Shaping a nanobody against an acyl carrier protein

The target, an acyl carrier protein from Actinomycetota: MRKKGELVSDHTYEDRLAIREALQQFGRLNRPVAQLSDDSDLFAVGFTSHATVNVMLAIEDALDIEFPDELLNRSTFASIDSLAGAVQLSRGQL

The starting nanobody: EVQLVESGGGLVQPGGSLRLSCTTSTSLSKFAYMGWYRQAPGKQRELVASILITGFADYADSMKGRFTISRDNARNTVFLEMNNLTTEDTAVYYCNAIRIIGRGKALDYWGQGTQVTVSS

Backbone model:
């Protein structure tokens, strides 16, 4: 049975879960991802540019998407909110 | 085949400066990430600085304010400018690049390294 939020191609919950899992596994953050809100500044808690590549790759694999190069910037990776927006943009381009 | 060639190492006195170069055999636009790492004798390789294809740069805490990473796409070269060097900066410096080749897949490339020696 599909989740209610997917009935209109709304992937918000699925996207944010995948993002949180990727950050936990590959983000090398200095605190657990469960302690962060969706608007928490990830760079303030130890996110590095190297880790952003690994997190992006994990998100792409989990959600079957491909981030365009233009989104590989600091603002995209600044928070879970900004990552979720980038995922939606990447889906719309496919 | 992608090749990374480091240059610009050498002997320098404490307080001095060096500029390292990493020239790639293909366009820098092929790499999502480039980084500089170093390894001193008896120590593990450690990140010095990194830069994304968009120009977002990051530094290890001990290098902040002294080192600058930059990309020059026209010359297929990534630079590391090192200022106010100390003997603790003595190491072999390695260039690293990551090319994304598909959804969730990447290739990792390393240069052969260039020696930096800081000595009175």
């Amino acid at each position: 049975m599909r989740k209610k939020g997917e009935l209109v191609s709304d992937h918000t919950y699925e996207d944010r879960l995948a993002i949180r899992e990727a950050l936990q596994q590959f983000g090398r953050l200095n605190r657990p991802v469960a302690q962060l809100s969706d608007d928490s500044d990830l760079f303030a808690v130890g996110f590095t540019s190297h880790a952003t590549v690994n997190v992006m790759l994990a998100i792409e694999d989990a959600l079957d998407i491909e981030f365009p190069d233009e989104l590989l910037n600091r603002s995209t990776f600044a928070s879970i909110d900004s990552l979720a927006g980038a995922v939606q943009l990447s889906r719309g381009q496919l | 085949e992608v090749q990374l060639v480091e240059s610009g190492g050498g002997l320098v006195q404490p307080g001095g400066s060096l500029r390292l170069s990493c020239t790639t055999s293909t366009s820098l636009s092929k790499f999502a990430y480039m980084g500089w790492y170093r390894q001193a004798p008896g120590k593990q390789r450690e990140l010095v600085a990194s830069i994304l294809i968009t120009g977002f740069a990051d530094y290890a805490d001990s290098m902040k304010g002294r080192f600058t990473i930059s990309r020059d796409n026209a010359r297929n070269t990534v630079f590391l400018e090192m200022n106010n060097l100390t003997t603790e900066d003595t190491a072999v410096y390695y260039c690293n690049a990551i090319r994304i080749i598909g959804r969730g897949k990447a290739l990792d490339y390393w240069g052969q390294g260039t020696q930096v020696t800081v000595s009175s």

The site is a largely helical face of the target, with Ser49 and His50, the hydrophobic Val53, Met56, Leu57 and Leu72, the acidic Glu60, Asp64 and Asp69, and Arg74. Numbering is sequential along each chain, not by an antibody scheme. All structures and binding changes here are computed, and none is measured in a lab. Each step alters the running best, initially the starting nanobody, and replaced residues are always the nanobody's.

What comes of tyrosine in place of Asp58 and valine in place of Ala106? Asp58, in CDR2, hydrogen-bonds to the target's Ser49 backbone, and Ala106, in CDR3, rests on its Leu57.

Result: A large predicted loss, with no reliable pose. Both side chains grow, so crowding is a possible cause.

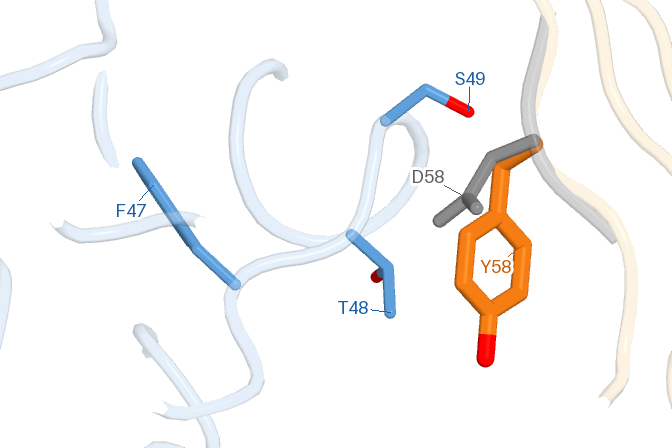
Tyrosine at 58, overlaid on the earlier pose near Thr48 and Ser49, with the old side chain gray, the new orange and target residues blue. Dashes in these pictures mark polar contacts in a single prediction; the discussion ignores those that don't recur across predictions.

What about proline in place of Ile53, leucine in place of Phe56 and glutamate in place of Asp58? In the target, Ile53 touches Asp69 and Leu72, Phe56 touches Phe43, Ser49 and Arg74, and Asp58 bonds to Ser49.

Result: The variant ranks far worse, and its placement is uncertain. Proline may distort CDR2, though no replacement is tested alone.

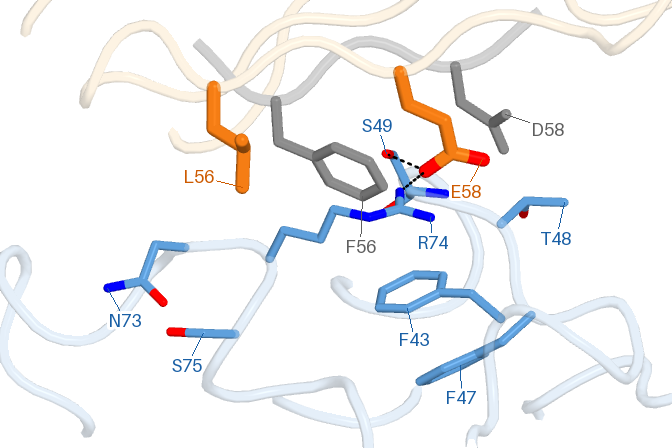
Leucine at 56 and glutamate at 58, with the target's Phe43, Ser49 and Arg74.

How do glycine in place of Ser50, serine in place of Leu52 and tryptophan in place of Ile98 fare? Ser50 hydrogen-bonds to the target's Ser49, Leu52 leans on that same serine, and Ile98 meets the target's Val53.

Result: Predicted binding is reduced, and no dependable pose emerges. Shrinking two neighbors of the target's Ser49 may leave a gap, or tryptophan may fit poorly.

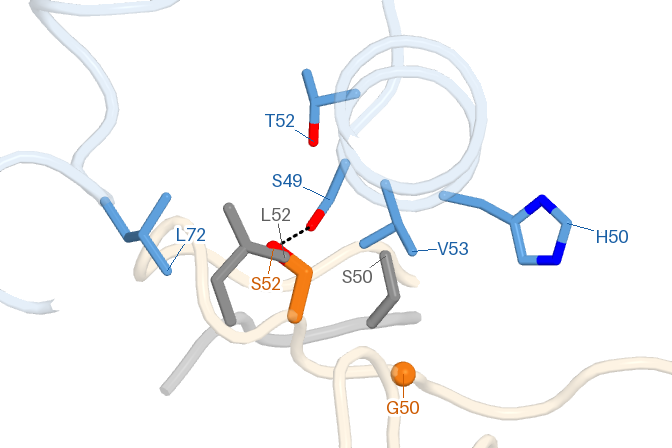
Serine at 52 and glycine at 50, near the target's Ser49 and His50.

What follows from serine in place of Tyr33, isoleucine in place of Phe56 and serine in place of Asp58? Tyr33, in CDR1, covers the target's His50 and Val53, while the other two flank its Ser49.

Result: Predicted affinity is much lower, with the arrangement unresolved. Serine probably cannot cover the surface that the tyrosine ring does.

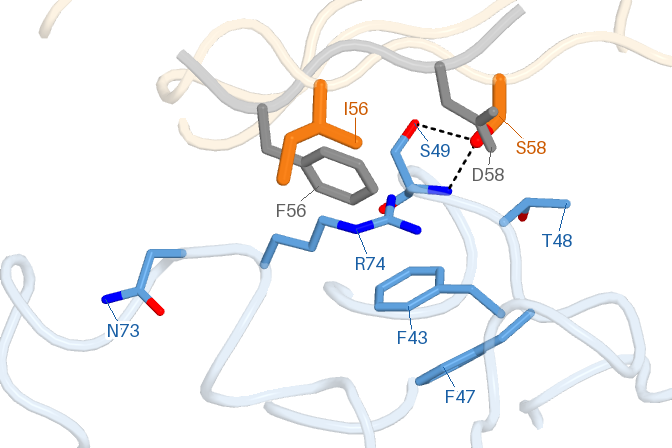
Isoleucine at 56 and serine at 58, with the target's Phe43, Ser49 and Arg74.

What happens with leucine in place of Ile51, arginine in place of Thr54 and serine in place of Arg103? Ile51 has no lasting target contact. Thr54 hydrogen-bonds to the target's Leu72 backbone and touches its Asn73, while Arg103 forms a salt bridge with its Asp64.

Result: The predicted effect is strongly negative, and the pose is unreliable. Giving up polar anchors in two loops could explain it.

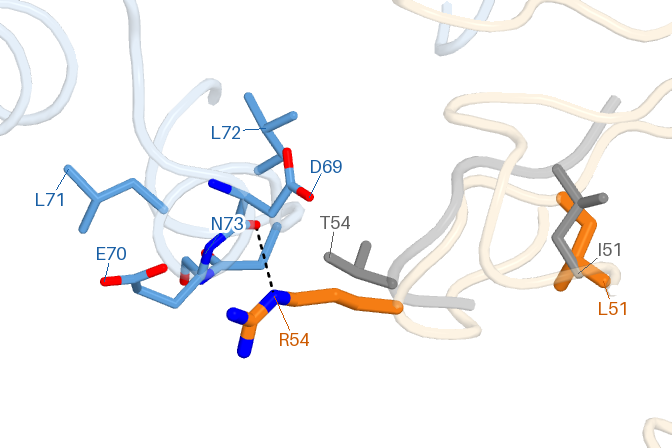
Arginine at 54 and leucine at 51, near the target's Leu72 and Asn73.

Consider valine in place of Ile51, tyrosine in place of Phe56 and valine in place of Ile98: how do they rank? Ile51 lacks a regular partner, Phe56 lies against the target's Phe43, Ser49 and Arg74, and Ile98 against its Val53.

Result: Far worse, without a trustworthy pose. The contacts do not explain why such conservative changes cost so much.

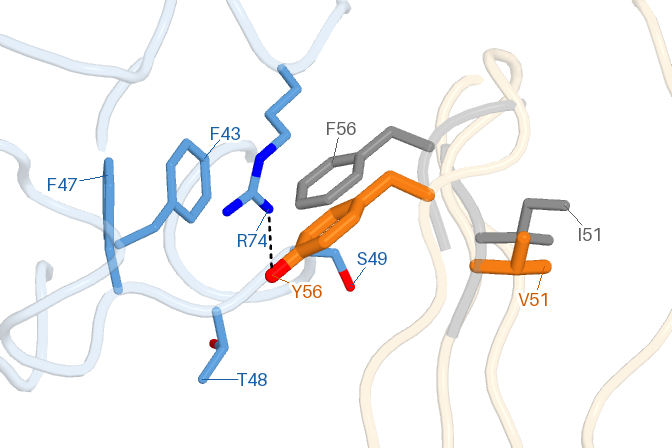
Tyrosine at 56 and valine at 51, with the target's Phe43, Ser49 and Arg74.

What do valine in place of Thr54, proline in place of Asp58 and asparagine in place of Lys105 bring? Thr54 and Asp58 bond to the target's backbone at Leu72 and Ser49 respectively, and Lys105 grazes its Leu57.

Result: A large predicted loss, with placement in doubt. Neither valine nor proline has a side chain that can hydrogen-bond, which may loosen CDR2.

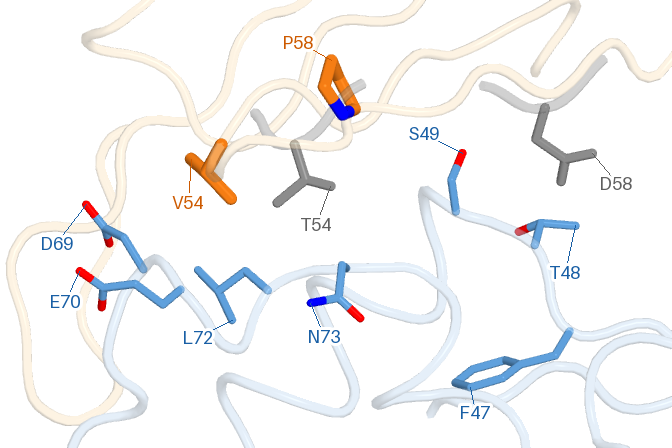
Valine at 54 and proline at 58, with the target's Ser49 and Leu72.

What comes of phenylalanine in place of Ser29 and arginine in place of Lys30? In CDR1, Ser29 just brushes the target's Asp69, and Lys30 has no lasting contact.

Result: A predicted gain, making this the running best. Arg30 forms a salt bridge with the target's Asp69, and Arg103 gains a backbone hydrogen bond to its Glu60. Phe29 finds no steady partner. Arginine's long reach and broad charged tip probably suit the carboxylate, although the two replacements are not separated.

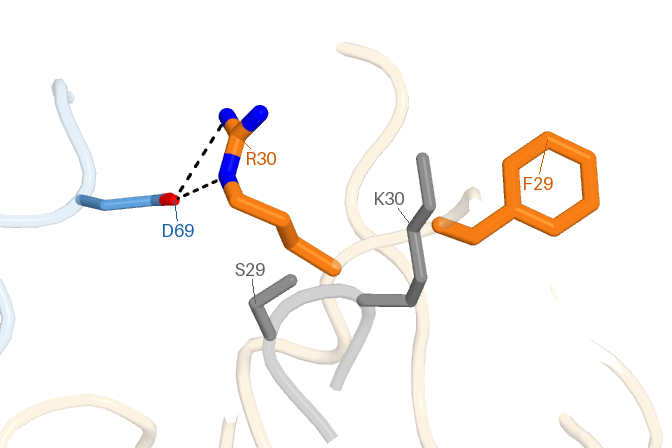
Arginine at 30 and phenylalanine at 29, with the target's Asp69.

How do lysine in place of Tyr33 and lysine in place of Arg103 fare? Tyr33 lies over the target's His50 and Val53. Arg103 pairs with its Asp64 and makes backbone hydrogen bonds to its Glu60 and Ile65.

Result: Predicted binding is greatly reduced, and no clear pose remains. Lysine keeps the charge at 103, so the missing ring at 33 or arginine's particular geometry may be what matters.

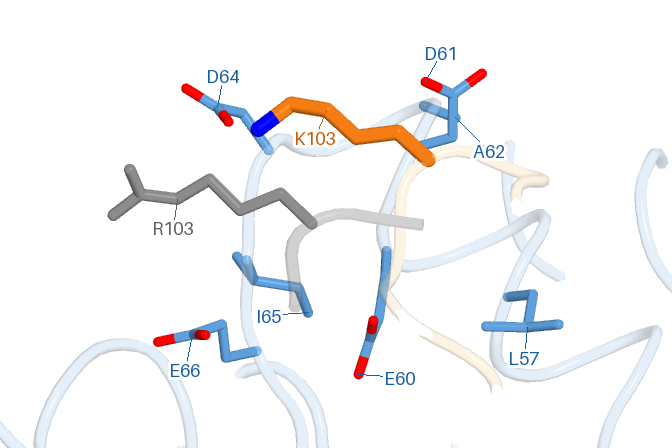
Lysine at 103, overlaid on the earlier pose near the target's Glu60, Asp64 and Ile65.

What about tyrosine in place of Ile98 and threonine in place of Ile101? Ile98 now only skims the target's Val53, and Ile101 makes no regular contact.

Result: The variant ranks far worse and docks uncertainly. Such sparse contacts offer little explanation, though CDR3 may change shape.

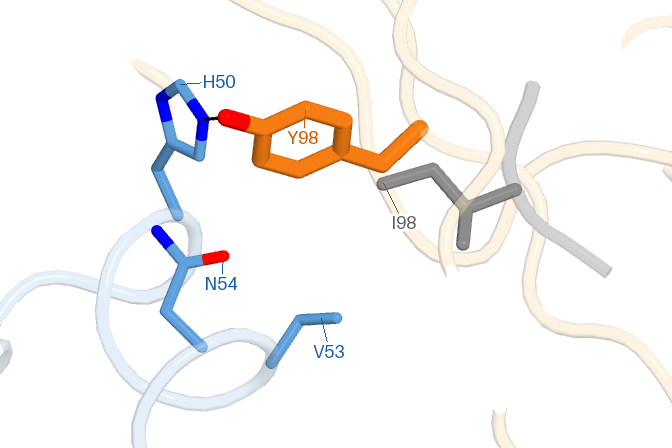
Tyrosine at 98, near the target's His50, Val53 and Asn54.

What follows from asparagine in place of Asp58, proline in place of Ile100 and alanine in place of Gly104? Asp58 meets the target's Thr48 and Ser49, Ile100 rests on its Met56 and Leu57, and Gly104 bonds through the backbone to its Glu60.

Result: Predicted affinity is much lower, with no reliable pose. Proline and alanine both restrict the backbone and may strain CDR3, while position 58 loses its charge.

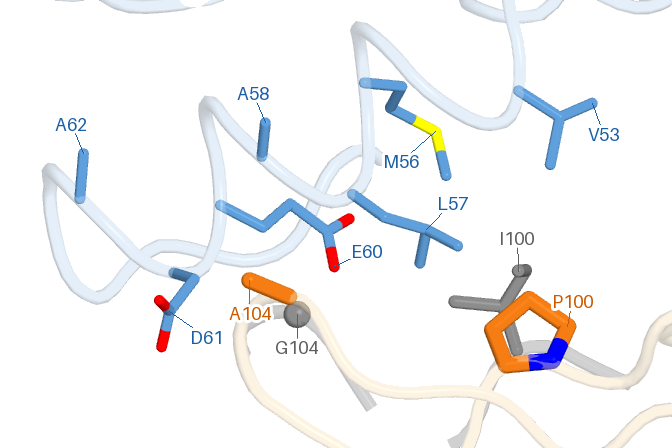
Proline at 100 and alanine at 104, overlaid on the earlier pose near the target's Met56, Leu57 and Glu60.

What happens with phenylalanine in place of Arg30 and alanine in place of Asp58? Arg30 pairs with the target's Asp69, and Asp58 touches its Thr48 and bonds to its Ser49 backbone.

Result: The predicted effect is strongly negative, leaving the complex ill defined. Neither new side chain can make those polar bonds, a likely cause.

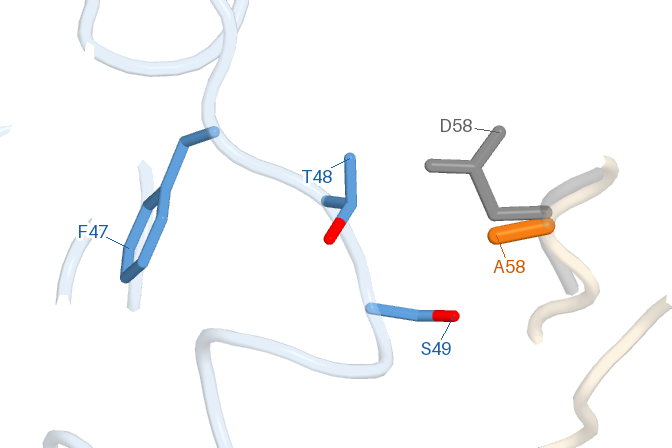
Alanine at 58, overlaid on the earlier pose near the target's Phe47, Thr48 and Ser49.

Where do tyrosine in place of Arg30, tryptophan in place of Ile53 and methionine in place of Lys105 lead? Arg30 and Ile53 both meet the target's Asp69, Ile53 also touches its Leu72, and Lys105 grazes its Leu57.

Result: To a large predicted loss and a doubtful pose. Two positive charges disappear opposite an acidic surface, and the new rings may crowd the target's Asp69.

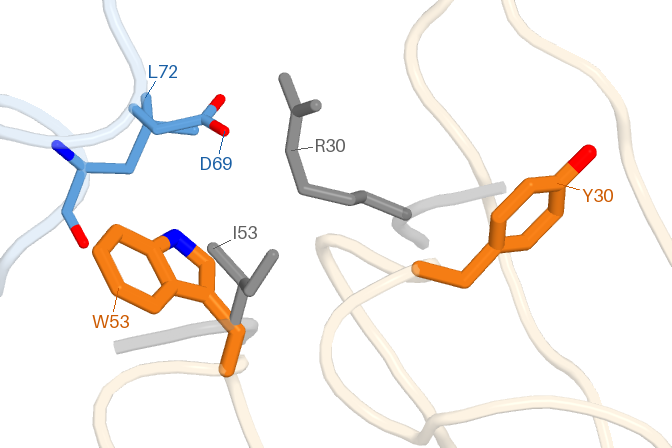
Tryptophan at 53 and tyrosine at 30, with the target's Asp69 and Leu72.

How do tryptophan in place of Tyr33, tryptophan in place of Ile98 and valine in place of Ile100 rank? The old residues line the target's helix, Tyr33 at His50 and Val53, Ile98 lightly at Val53, and Ile100 at Met56 and Leu57.

Result: They rank far worse, with placement unsettled. Hydrophobic character is kept, which suggests that this helix calls for a close match in shape.

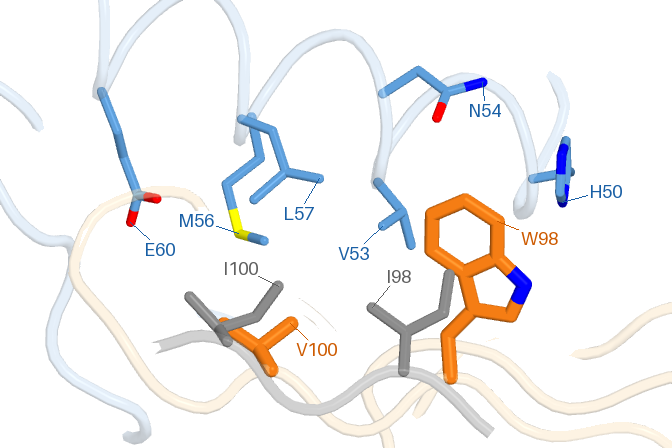
Valine at 100 and tryptophan at 98, near the target's Val53, Met56 and Leu57.

What do asparagine in place of Gly104 and alanine in place of Lys105 bring? The Gly104 backbone bonds to the target's Glu60, and Lys105 brushes its Leu57.

Result: Predicted binding is sharply reduced, without a credible pose. The loop may need glycine's flexibility, or a positive charge near the target's acids.

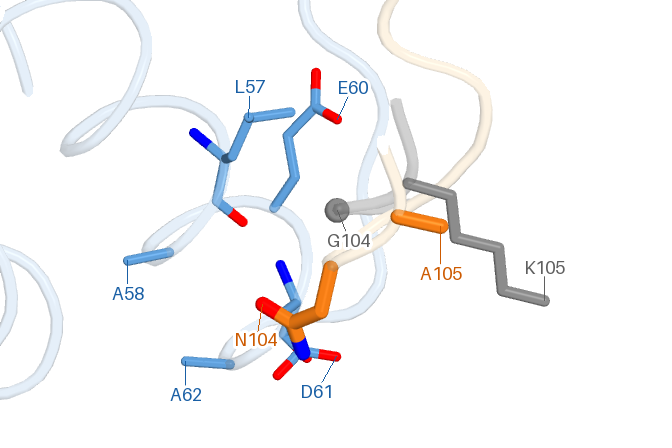
Asparagine at 104 and alanine at 105, overlaid on the earlier pose near the target's Leu57 and Glu60.

What about tyrosine in place of Ser50, valine in place of Ile98 and proline in place of Ala106? Ser50 hydrogen-bonds to the target's Ser49, Ile98 skims its Val53, and Ala106 sits against its Leu57.

Result: Predicted affinity is far lower, and the pose is uncertain. There may be too little room for tyrosine, or proline may bend CDR3 away.

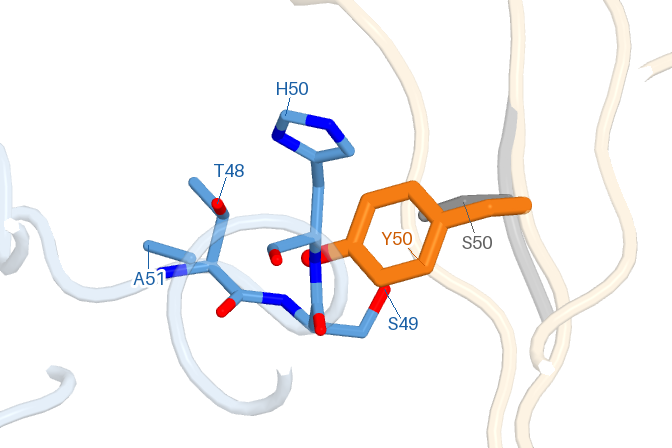
Tyrosine at 50, overlaid on the earlier pose near the target's Ser49 and His50.

What comes of threonine in place of Ala57, glutamate in place of Asp58 and glutamate in place of Asp108? Ala57 grazes the target's Ser49, Asp58 meets its Thr48 and the Ser49 backbone, and Asp108 has no lasting contact.

Result: The variant ranks better and becomes the running best. Glu58 keeps aspartate's contacts and adds a second hydrogen bond to the target's Ser49, Glu108 bonds to its His50, and Thr57 has no steady partner. Ile98 settles against the target's His50 and Val53, though Ile100 loses its contact with Leu57. The longer acids probably reach their partners more easily, but credit is shared. Glu58 also appears in an earlier predicted loss, which may therefore stem from its companions there.

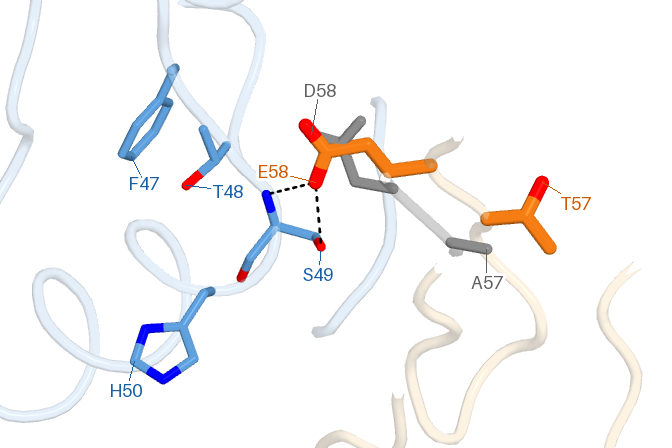
Glutamate at 58 and threonine at 57, near the target's Thr48, Ser49 and His50.

How do leucine in place of Phe56, serine in place of Ile98 and valine in place of Ala106 fare? In the target, Phe56 now touches Phe43, Asn73 and Arg74, Ile98 covers His50 and Val53, and Ala106 meets Leu57.

Result: A large predicted loss, with no dependable pose. Serine probably gives up hydrophobic contact, and valine may again be too bulky at 106.

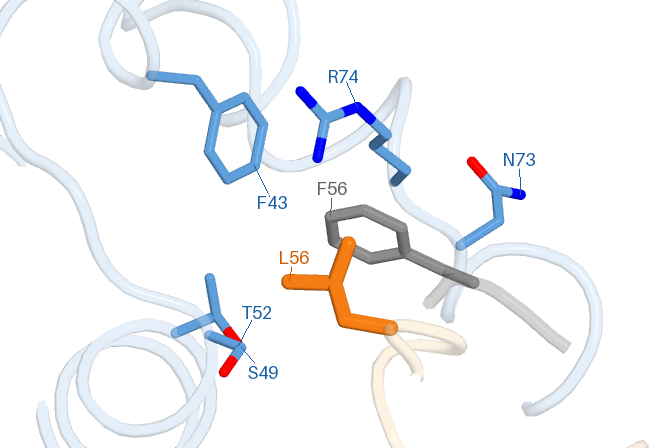
Leucine at 56, with the target's Phe43, Asn73 and Arg74.

What follows from aspartate in place of Phe56, arginine in place of Lys105 and glycine in place of Ala106? Phe56 lies against the target's Phe43, Asn73 and Arg74, while its Leu57 is grazed by Lys105 and contacted more fully by Ala106.

Result: The predicted effect is strongly positive, and all three replacements join the running best. Asp56 stays against the target's Asn73 and Arg74 and hydrogen-bonds to the Arg74 backbone, while Glu58 trades its extra Ser49 bond for a salt bridge with that arginine. Arg105 and Gly106 only brush the target's Leu57, and Ala32 now meets its Val53. An acid plausibly suits the target's Arg74 better than a ring does, and glycine may let CDR3 relax, but no contribution is isolated.

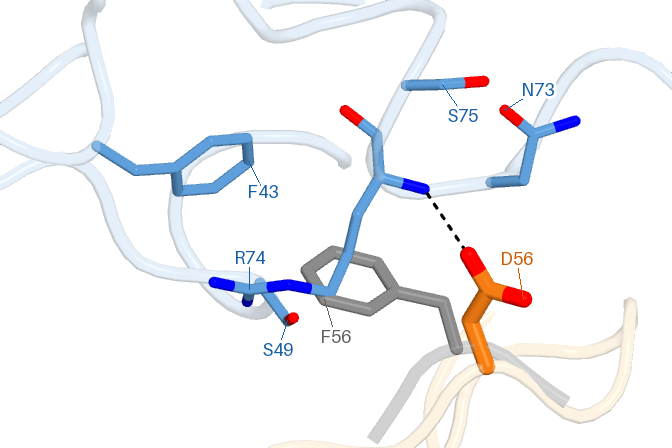
Aspartate at 56, with the target's Ser49, Asn73 and Arg74.

The best design overall ranks far better than the start and has a confidently predicted interface. It carries Phe29, Arg30, Asp56, Thr57, Glu58, Arg105, Gly106 and Glu108.

Its sequence: EVQLVESGGGLVQPGGSLRLSCTTSTSLFRFAYMGWYRQAPGKQRELVASILITGDTEYADSMKGRFTISRDNARNTVFLEMNNLTTEDTAVYYCNAIRIIGRGRGLEYWGQGTQVTVSS

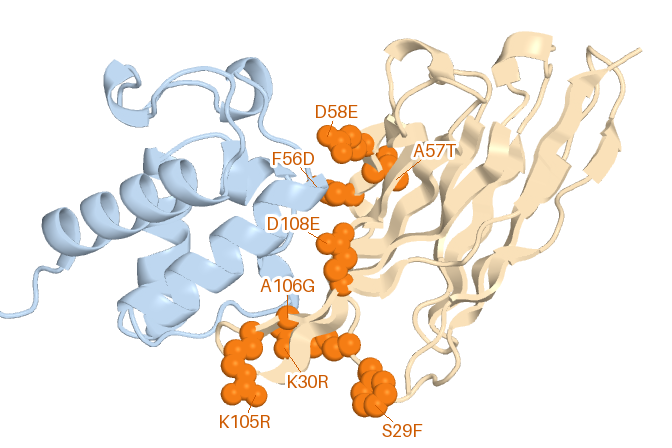
The final complex, with the target pale blue, the nanobody pale orange and side chains that differ from the start as orange spheres.

The predictions favor matched charges around a close-fitting hydrophobic center. On the acidic side, binder Arg30 pairs with the target's Glu66 and Asp69, and Arg103 with its Asp64. Opposite the target's Arg74 and Ser49, the predictions favor acids at binder positions 56 and 58, with glutamate at 108 reaching its His50. In the center, binder Tyr33, Ile98 and Ile100 cover the target's helix from Ser49 to Leu57, while Leu52, Ile53 and the hydrogen-bonding Thr54 meet its Leu72 and Asn73 region. In CDR3, the favored pattern is glycine at 104 to bond to the target's Glu60, a positive residue at 105 and a very small one at 106.

The predictions disfavor variants with prolines in the contact loops, aromatics at 30, uncharged residues at 58, or substitutes for Tyr33, Ile98 or Arg103. Since every step combines replacements, these are patterns across variants, and no single position's effect is established.